# Designing a minibinder for a Parcubacteria nucleotidyltransferase domain

The target is a polymerase beta nucleotidyltransferase domain-containing protein from the Parcubacteria group.

Target sequence: MNNAVLTVLPETQQEALKNLGVVLLYVHGSVATGSARKDSDVDIAVLFDHTPADSVEATAGIVAALHGFEKEREMDVSILNEASPLLNQTVASQGKLLYARLPDDALLFEMRAMHEYEYSRQVVRLGQELALQYKYKNTRAYD

Starting binder sequence: SKRGMLEYLRKNLGRYYPDFDEEKVARIYNRLAAEVEENDLDYEEIIKAARRILAEVAAEDAQ

This is the structural model for those sequences.
């Protein structure tokens, strides 16, 4: 459950994230839910103001900006800009917000993530229905 | 769903704006819900309206 309107990170890390174009940064996964084992990675999800051209470089930048945030666990960084609707919905519903450019950025991301997840499931169901109808129609095309 | 988006805003506004009391949350929610219904807003329009209404209500209370 998200419990912060403001970021909990030191100002130096906040400035580094801002300079990288970060809009939102969440912790998610087992660390965020409190079920992590000692050796679990910390799952970090980041939304940038523009989709990074080089995801490896962007990830390295995040790890560098968060130097000292986690001392014993490895960081696993996901970029939300083009992530699956399932990942975005999982982050929105279960993530812990560590950084936001503005508080409303987080609220609005979470509203959009819920909608896009619901929509993606409807498109899958419609495609399955249309495929069945097309198959059924072709078996009857001789009529 | 549109209802789900509106309910999410109502339930979670205080998490991001802890100074907002119940009256302020209700004002934001009711304005957004009215606009969604009156103008048949799509989901992107709901997001844009939510951001605008948040700013409008903040400005009203700053006076």
């Amino acid at each position: 459950m998200n419990n912060a309107v403001l970021t909990v990170l030191p100002e130096t890390q906040q400035e580094a994230l801002k300079n990288l174009g970060v809009v939102l940064l969440y912790v998610h996964g087992s660390v965020a839910t409190g079920s992590a084992r000692k050796d679990s990675d910390v799952d970090i999800a980041v939304l940038f103001d523009h989709t990074p051209a080089d995801s490896v470089e962007a990830t390295a930048g995040i790890v560098a900006a968060l130097h000292g945030f986690e001392k014993e666990r490895e960081m696993d960084v996901s970029i939300l800009n083009e992530a699956s609707p399932l990942l975005n919905q999982t982050v929105a519903s279960q993530g812990k917000l560590l950084y936001a450019r503005l508080p409303d950025d987080a609220l609005l991301f979470e509203m959009r993530a819920m909608h896009e997840y619901e929509y993606s499931r409807q498109v899958v169901r419609l495609g399955q229905e249309l495929a069945l109808q097309y198959k059924y129609k072709n078996t009857r095309a001789y009529d | 769903s549109k209802r789900g988006m509106l309910e999410y805003l109502r339930k979670n506004l205080g998490r991001y704006y802890p100074d907002f009391d119940e009256e302020k949350v209700a004002r934001i929610y009711n304005r957004l819900a009215a606009e969604v219904e009156e103008n048949d807003l799509d989901y992107e329009e709901i997001i844009k309206a939510a951001r605008r209404i948040l700013a409008e209500v903040a400005a009203e209370d700053a006076q």

All structures and binding effects here are computed, not measured, and may be mistaken.

## Variant 1

What happens when the starting binder takes glutamine in place of Gly14 (helix 1) and Lys24 (helix 2), and isoleucine in place of Leu54 (helix 3)?

Prediction: Affinity rises, making this the running best. Positions 14 and 24 stay off the interface, while position 54 shifts its faint contact from target Asp104 to Leu107. These contacts do not explain the gain.

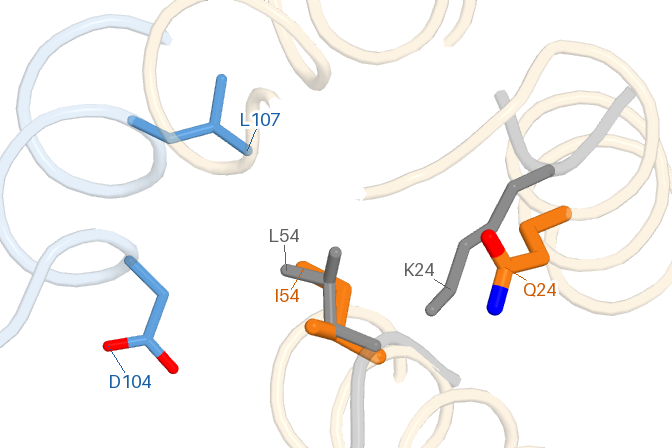
Binder Leu54 to isoleucine and Lys24 to glutamine, with old side chains gray, new ones orange, and target Asp104 and Leu107 blue. In every panel, a dashed line is a polar contact in that particular model; the text goes by what most predictions agree on, which may be fewer bonds.

## Variant 2

How does leucine in place of binder Ile47, in helix 3, fare?

Prediction: Affinity rises, and this becomes the running best. Both side chains rest against target Leu108, Met111 and Arg112. Leucine may fit this largely greasy patch better, and it generally suits helices better too.

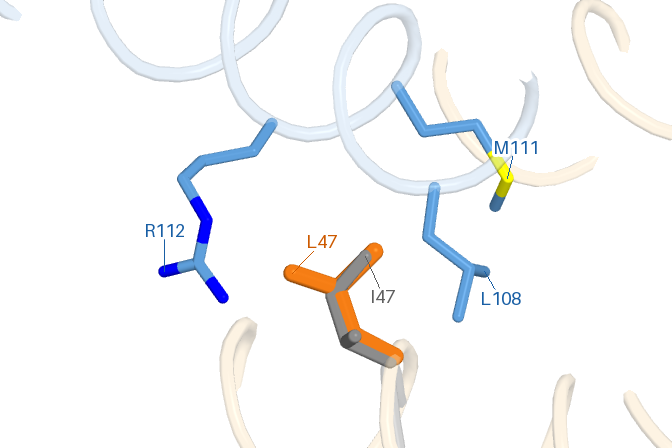
Leucine replacing binder Ile47, beside target Leu108, Met111 and Arg112.

## Variant 3

What follows from phenylalanine in place of binder Leu9 and methionine in place of Tyr16, both in helix 1, with tyrosine in place of Ile54?

Prediction: Affinity falls sharply, and no reliable binding arrangement emerges. Leu9 lay against target Met111, while Tyr16 touched target Leu97, Ala106 and Leu107 and hydrogen-bonded to Glu110. Methionine lacks that hydroxyl, and the new rings may crowd their surroundings.

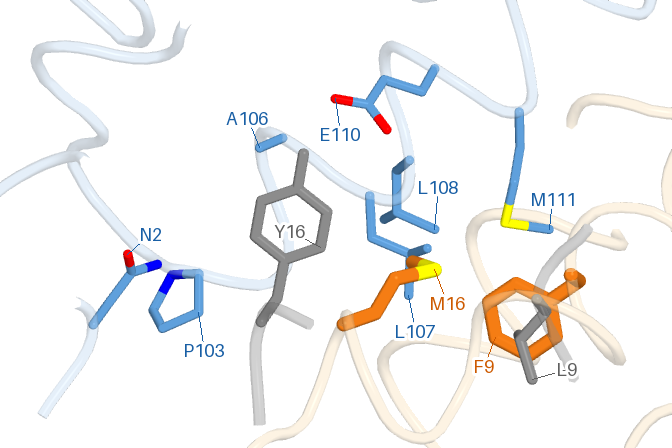
Binder Met16 and Phe9, overlaid on the earlier pose near target Leu107, Glu110 and Met111.

## Variant 4

What does alanine in place of binder Leu13, in helix 1, do?

Prediction: Affinity falls steeply. Both residues only graze target Leu107, so the contacts offer little explanation. Leucine's bulk may support the binder's own fold.

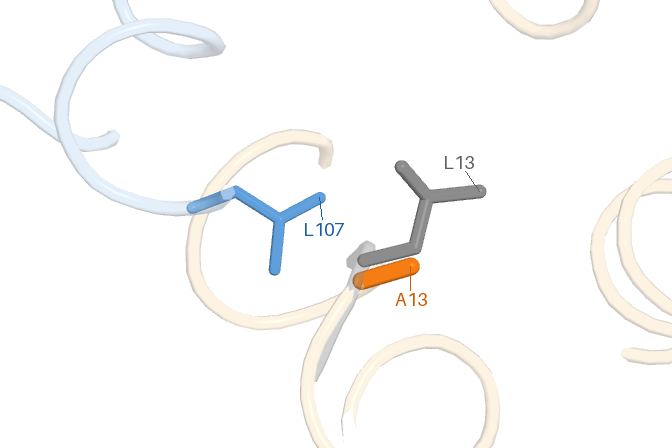
Alanine replacing binder Leu13, near target Leu107.

## Variant 5

What is the effect of alanine in place of binder Asp61, at the end of helix 3?

Prediction: Affinity is about level, and the running best stands. Neither residue makes lasting contact with the target.

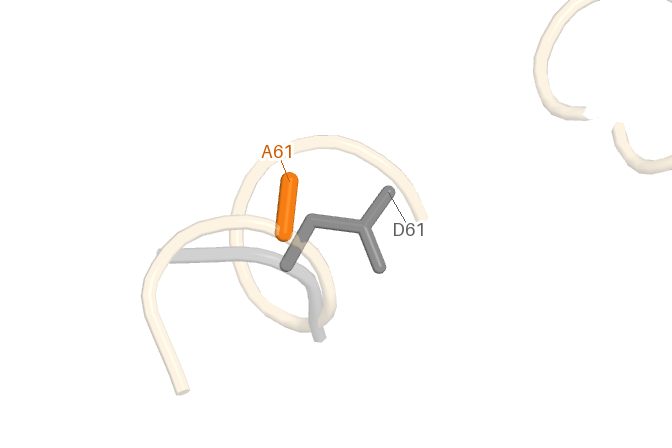
Alanine replacing binder Asp61, with no target residue close by.

## Variant 6

What if the binder has aspartate in place of Ser1 (opening loop) and Met5 (helix 1), and asparagine in place of Leu47?

Prediction: A large fall in affinity follows, with no dependable placement on the target. Ser1 made a backbone hydrogen bond to target Glu118, Met5 covered target Met111, Met114 and His115, and Leu47 met target Leu108. Short polar groups probably suit these greasy surfaces poorly, and Asp1 might repel Glu118.

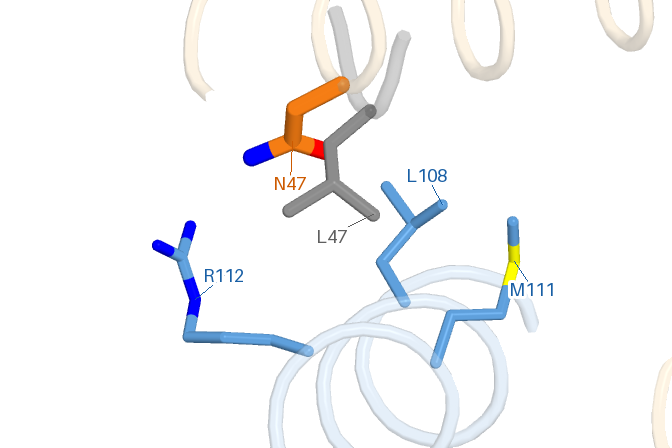
Binder Asn47, overlaid on the earlier pose beside target Leu108, Met111 and Arg112.

## Variant 7

How does the binder fare with methionine in place of Ser1, histidine in place of Tyr8 (helix 1) and aspartate in place of Tyr16?

Prediction: Affinity falls a long way. Met1 touches target Glu118 without the hydrogen bond. His8 still bonds to target Glu110 but loses Leu107 and Met111, and Asp16 keeps only target Pro103. The lost aromatic coverage is a likely cause, though no change is tested alone.

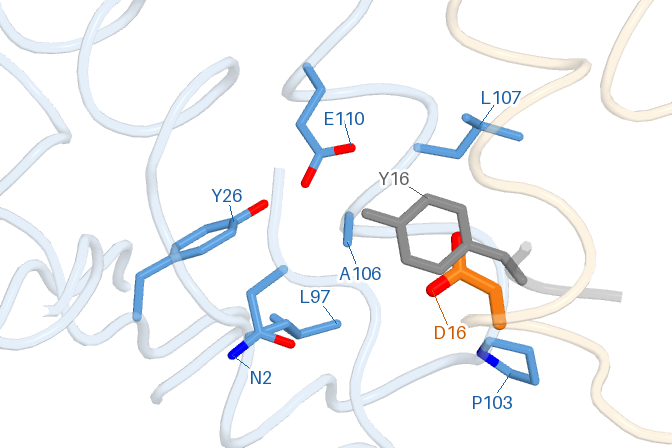
Aspartate replacing binder Tyr16, among target residues including Leu97, Pro103, Leu107 and Glu110.

## Variant 8

What comes of lysine in place of binder Arg27, in helix 2?

Prediction: Affinity is essentially unchanged, so the change is not kept. The position stays positive and off the interface.

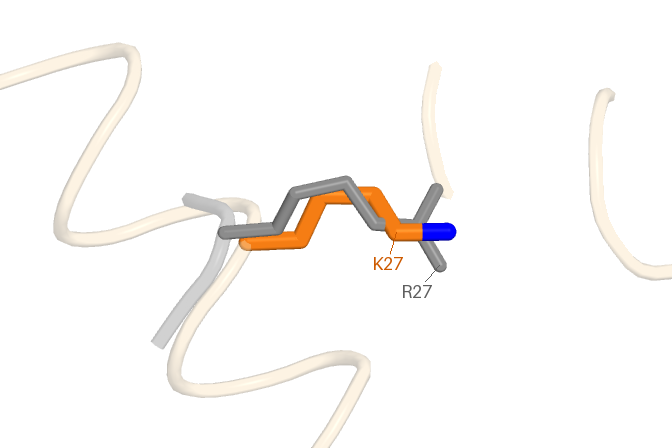
Lysine replacing binder Arg27, with no target residue nearby.

## Variant 9

What happens with asparagine in place of binder Ser1, tryptophan in place of Tyr8, and lysine in place of Tyr17, in the loop after helix 1?

Prediction: Affinity falls markedly. Asn1 loses target Glu118, and Trp8 keeps tyrosine's packing partners but not its hydrogen bond to target Glu110. Lys17 trades contact with target Pro103 and a bond to Asp104's backbone for a salt bridge to Asp104. Binder Arg15 also loses its bridge to Glu110, so the new charge pair may be outweighed by these losses.

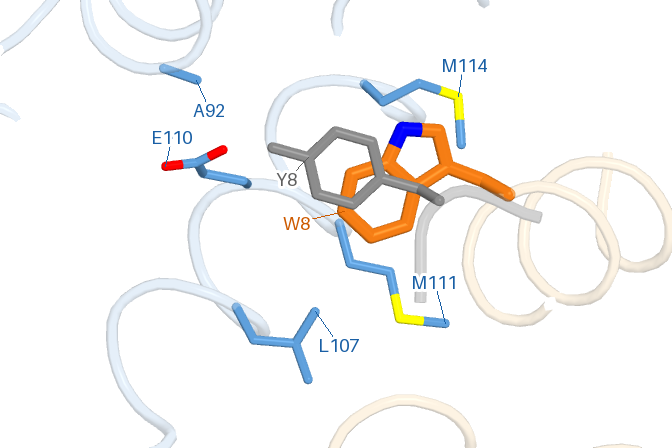
Tryptophan replacing binder Tyr8, near target Leu107, Glu110, Met111 and Met114.

## Variant 10

What if the binder carries leucine in place of Arg3 (helix 1), arginine in place of Tyr17, and, in helix 3, leucine in place of Ile53 and lysine in place of Ala58?

Prediction: Affinity rises, and all four changes enter the running best. Only position 17 touches the target: arginine keeps tyrosine's contact with target Pro103 and swaps the hydrogen bond to Asp104's backbone for a salt bridge. Binder Arg51 loses its own bridge to Asp104, while binder Leu13 and Ile54 settle against target Leu107 and Asp104, respectively. Arginine plausibly suits this acidic spot, but the gain belongs to the whole set.

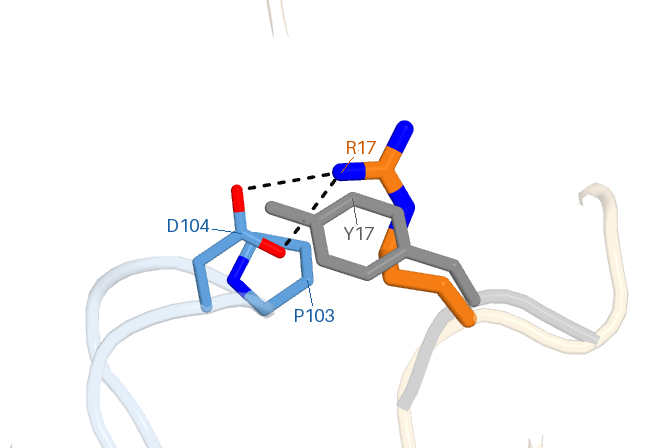
Arginine replacing binder Tyr17, beside target Pro103 and Asp104.

## Variant 11

How does binder helix 1 respond to tyrosine in place of Leu9 and Asn12, serine in place of Leu13, and glutamate in place of Arg15?

Prediction: Affinity falls heavily, leaving the binder's position uncertain. Both leucines touched target Leu107, which Asn12 only brushed, and Arg15 formed a salt bridge with target Glu110. Reversing that charge may cause repulsion, while the other changes probably disturb the hydrophobic fit.

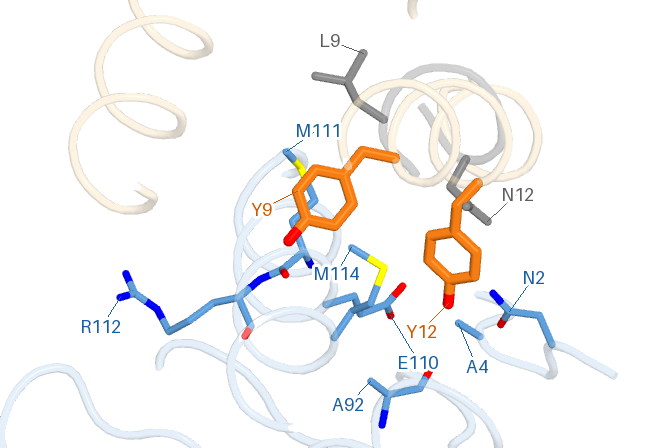
Binder Tyr12 and Tyr9, overlaid on the earlier pose near target Glu110, Met111 and Met114.

## Variant 12

What does glycine in place of binder Asn39, in helix 2, do?

Prediction: Affinity holds roughly steady, and the running best stays. Neither residue engages the target.

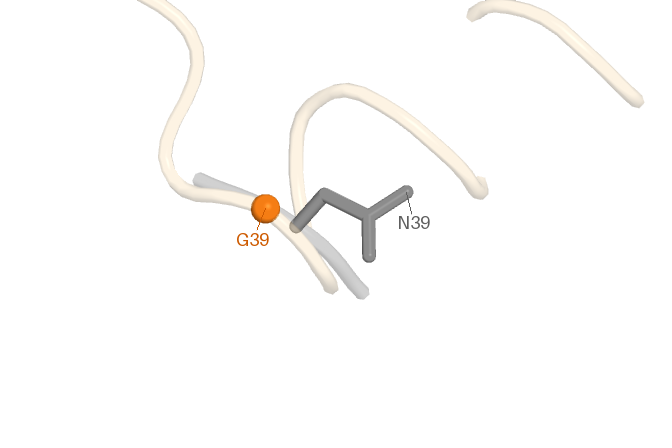
Glycine replacing binder Asn39, with no target residue in reach.

## Variant 13

What follows from glutamate in place of binder Gly4 (helix 1), glutamine in place of Leu47 and lysine in place of Arg51 (helix 3)?

Prediction: The result is a steep fall in affinity. Gly4 only skimmed target Met114, whereas Glu4 rests on it but brings negative charge near target Glu118. Gln47 hydrogen-bonds to target Leu108's backbone yet loses the packing against Leu108 and Met111. Lys51 still touches Leu108 but drops the salt bridge to target Asp105, and binder Glu44 loses its bridge to target Arg112. Any of these could contribute.

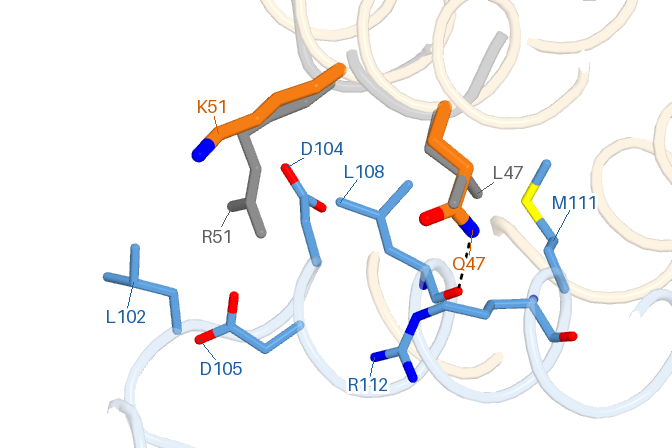
Binder Gln47 and Lys51, near target Asp105, Leu108, Met111 and Arg112.

## Variant 14

What happens to the binder with arginine in place of Tyr16, tyrosine in place of Arg17, proline in place of Leu47 and leucine in place of Ile54?

Prediction: Affinity falls sharply, and no convincing complex forms. The changes remove Tyr16's ring from beside target Leu107 and Glu110, and Arg17's charge from beside target Asp104, which Ile54 also touched. Proline may distort helix 3 where it meets target Leu108 and Met111. Tyr17 and Leu54 were tolerated in the starting binder, making positions 16 and 47 likelier causes.

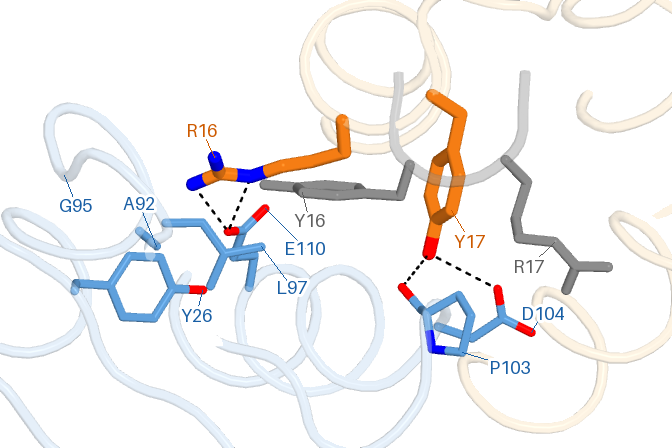
Binder Arg16 and Tyr17, near target Leu97, Pro103, Asp104 and Glu110.

## Variant 15

What is the effect of isoleucine in place of binder Leu6 (helix 1), lysine in place of Arg27 and glutamate in place of Lys48 (helix 3)?

Prediction: Affinity stays much the same, and nothing is carried forward. None of these positions holds the target before or after, which may be why even a charge reversal is tolerated.

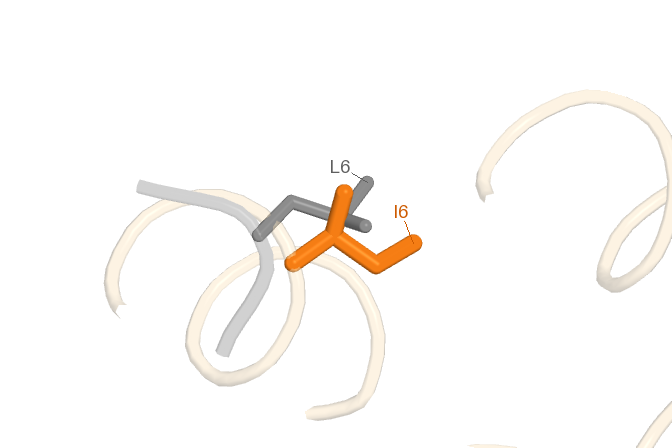
Isoleucine replacing binder Leu6, with no target residue close by.

## Variant 16

How does glutamine in place of binder Lys11, in helix 1, fare?

Prediction: Affinity hardly moves, so the running best remains. Neither side chain has a stable partner on the target.

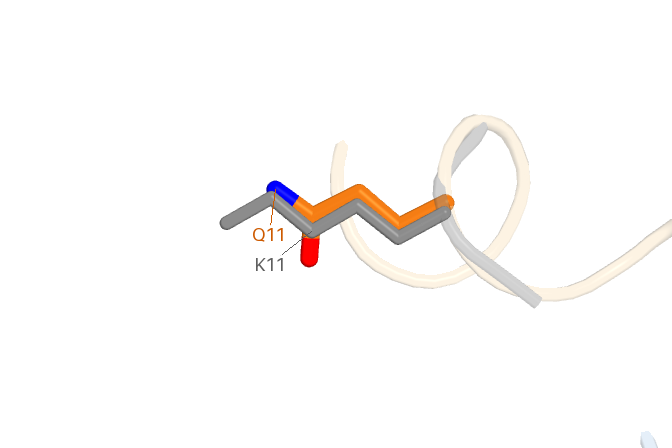
Glutamine replacing binder Lys11, with no target residue nearby.

## What this target wants from a binder

Variant 10 is the best overall, with predicted affinity far above the start. It combines Leu3, Gln14, Arg17, Gln24, Leu47, Leu53, Ile54 and Lys58.

Final binder sequence: SKLGMLEYLRKNLQRYRPDFDEEQVARIYNRLAAEVEENDLDYEEILKAARRLIAEVKAEDAQ

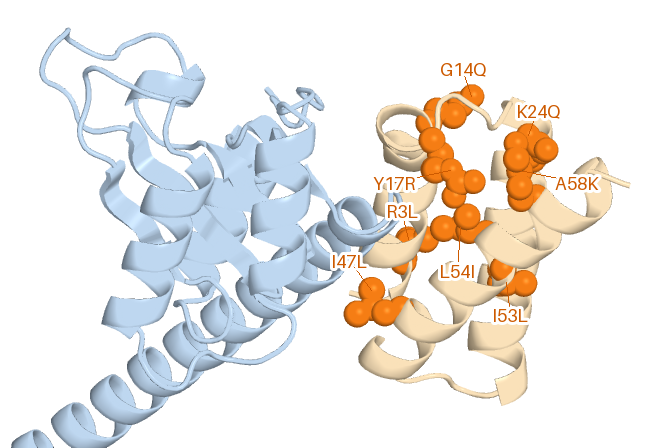
The final complex, with the target pale blue, the binder pale orange, and side chains that differ from the start as orange spheres.

The predictions favor hydrophobic coverage of target Leu107, Leu108, Met111 and Met114 by binder Met5, Leu9, Leu13 and Leu47. Single changes support leucine over isoleucine at 47 and over alanine at 13, while the other preferences are inferred from grouped changes and contacts. Tyrosine suits binder positions 8 and 16, where it combines a broad ring with a hydrogen bond to target Glu110.

Around this center, the favored design pairs charges: binder Arg15, Arg17 and Arg51 with target Glu110, Asp104 and Asp105, respectively, and binder Glu44 with target Arg112. Binder Ser1 bonds to target Glu118, and binder Tyr43 rests against target His115.

The predictions discourage polar residues or proline at binder position 47, aromatic rings at 9, small side chains at 13, replacing Tyr8 or Tyr16, and adding negative charge near target Glu110 or Glu118. Changes at binder positions 6, 11, 27, 39, 48 and 61, all off the interface, make little predicted difference.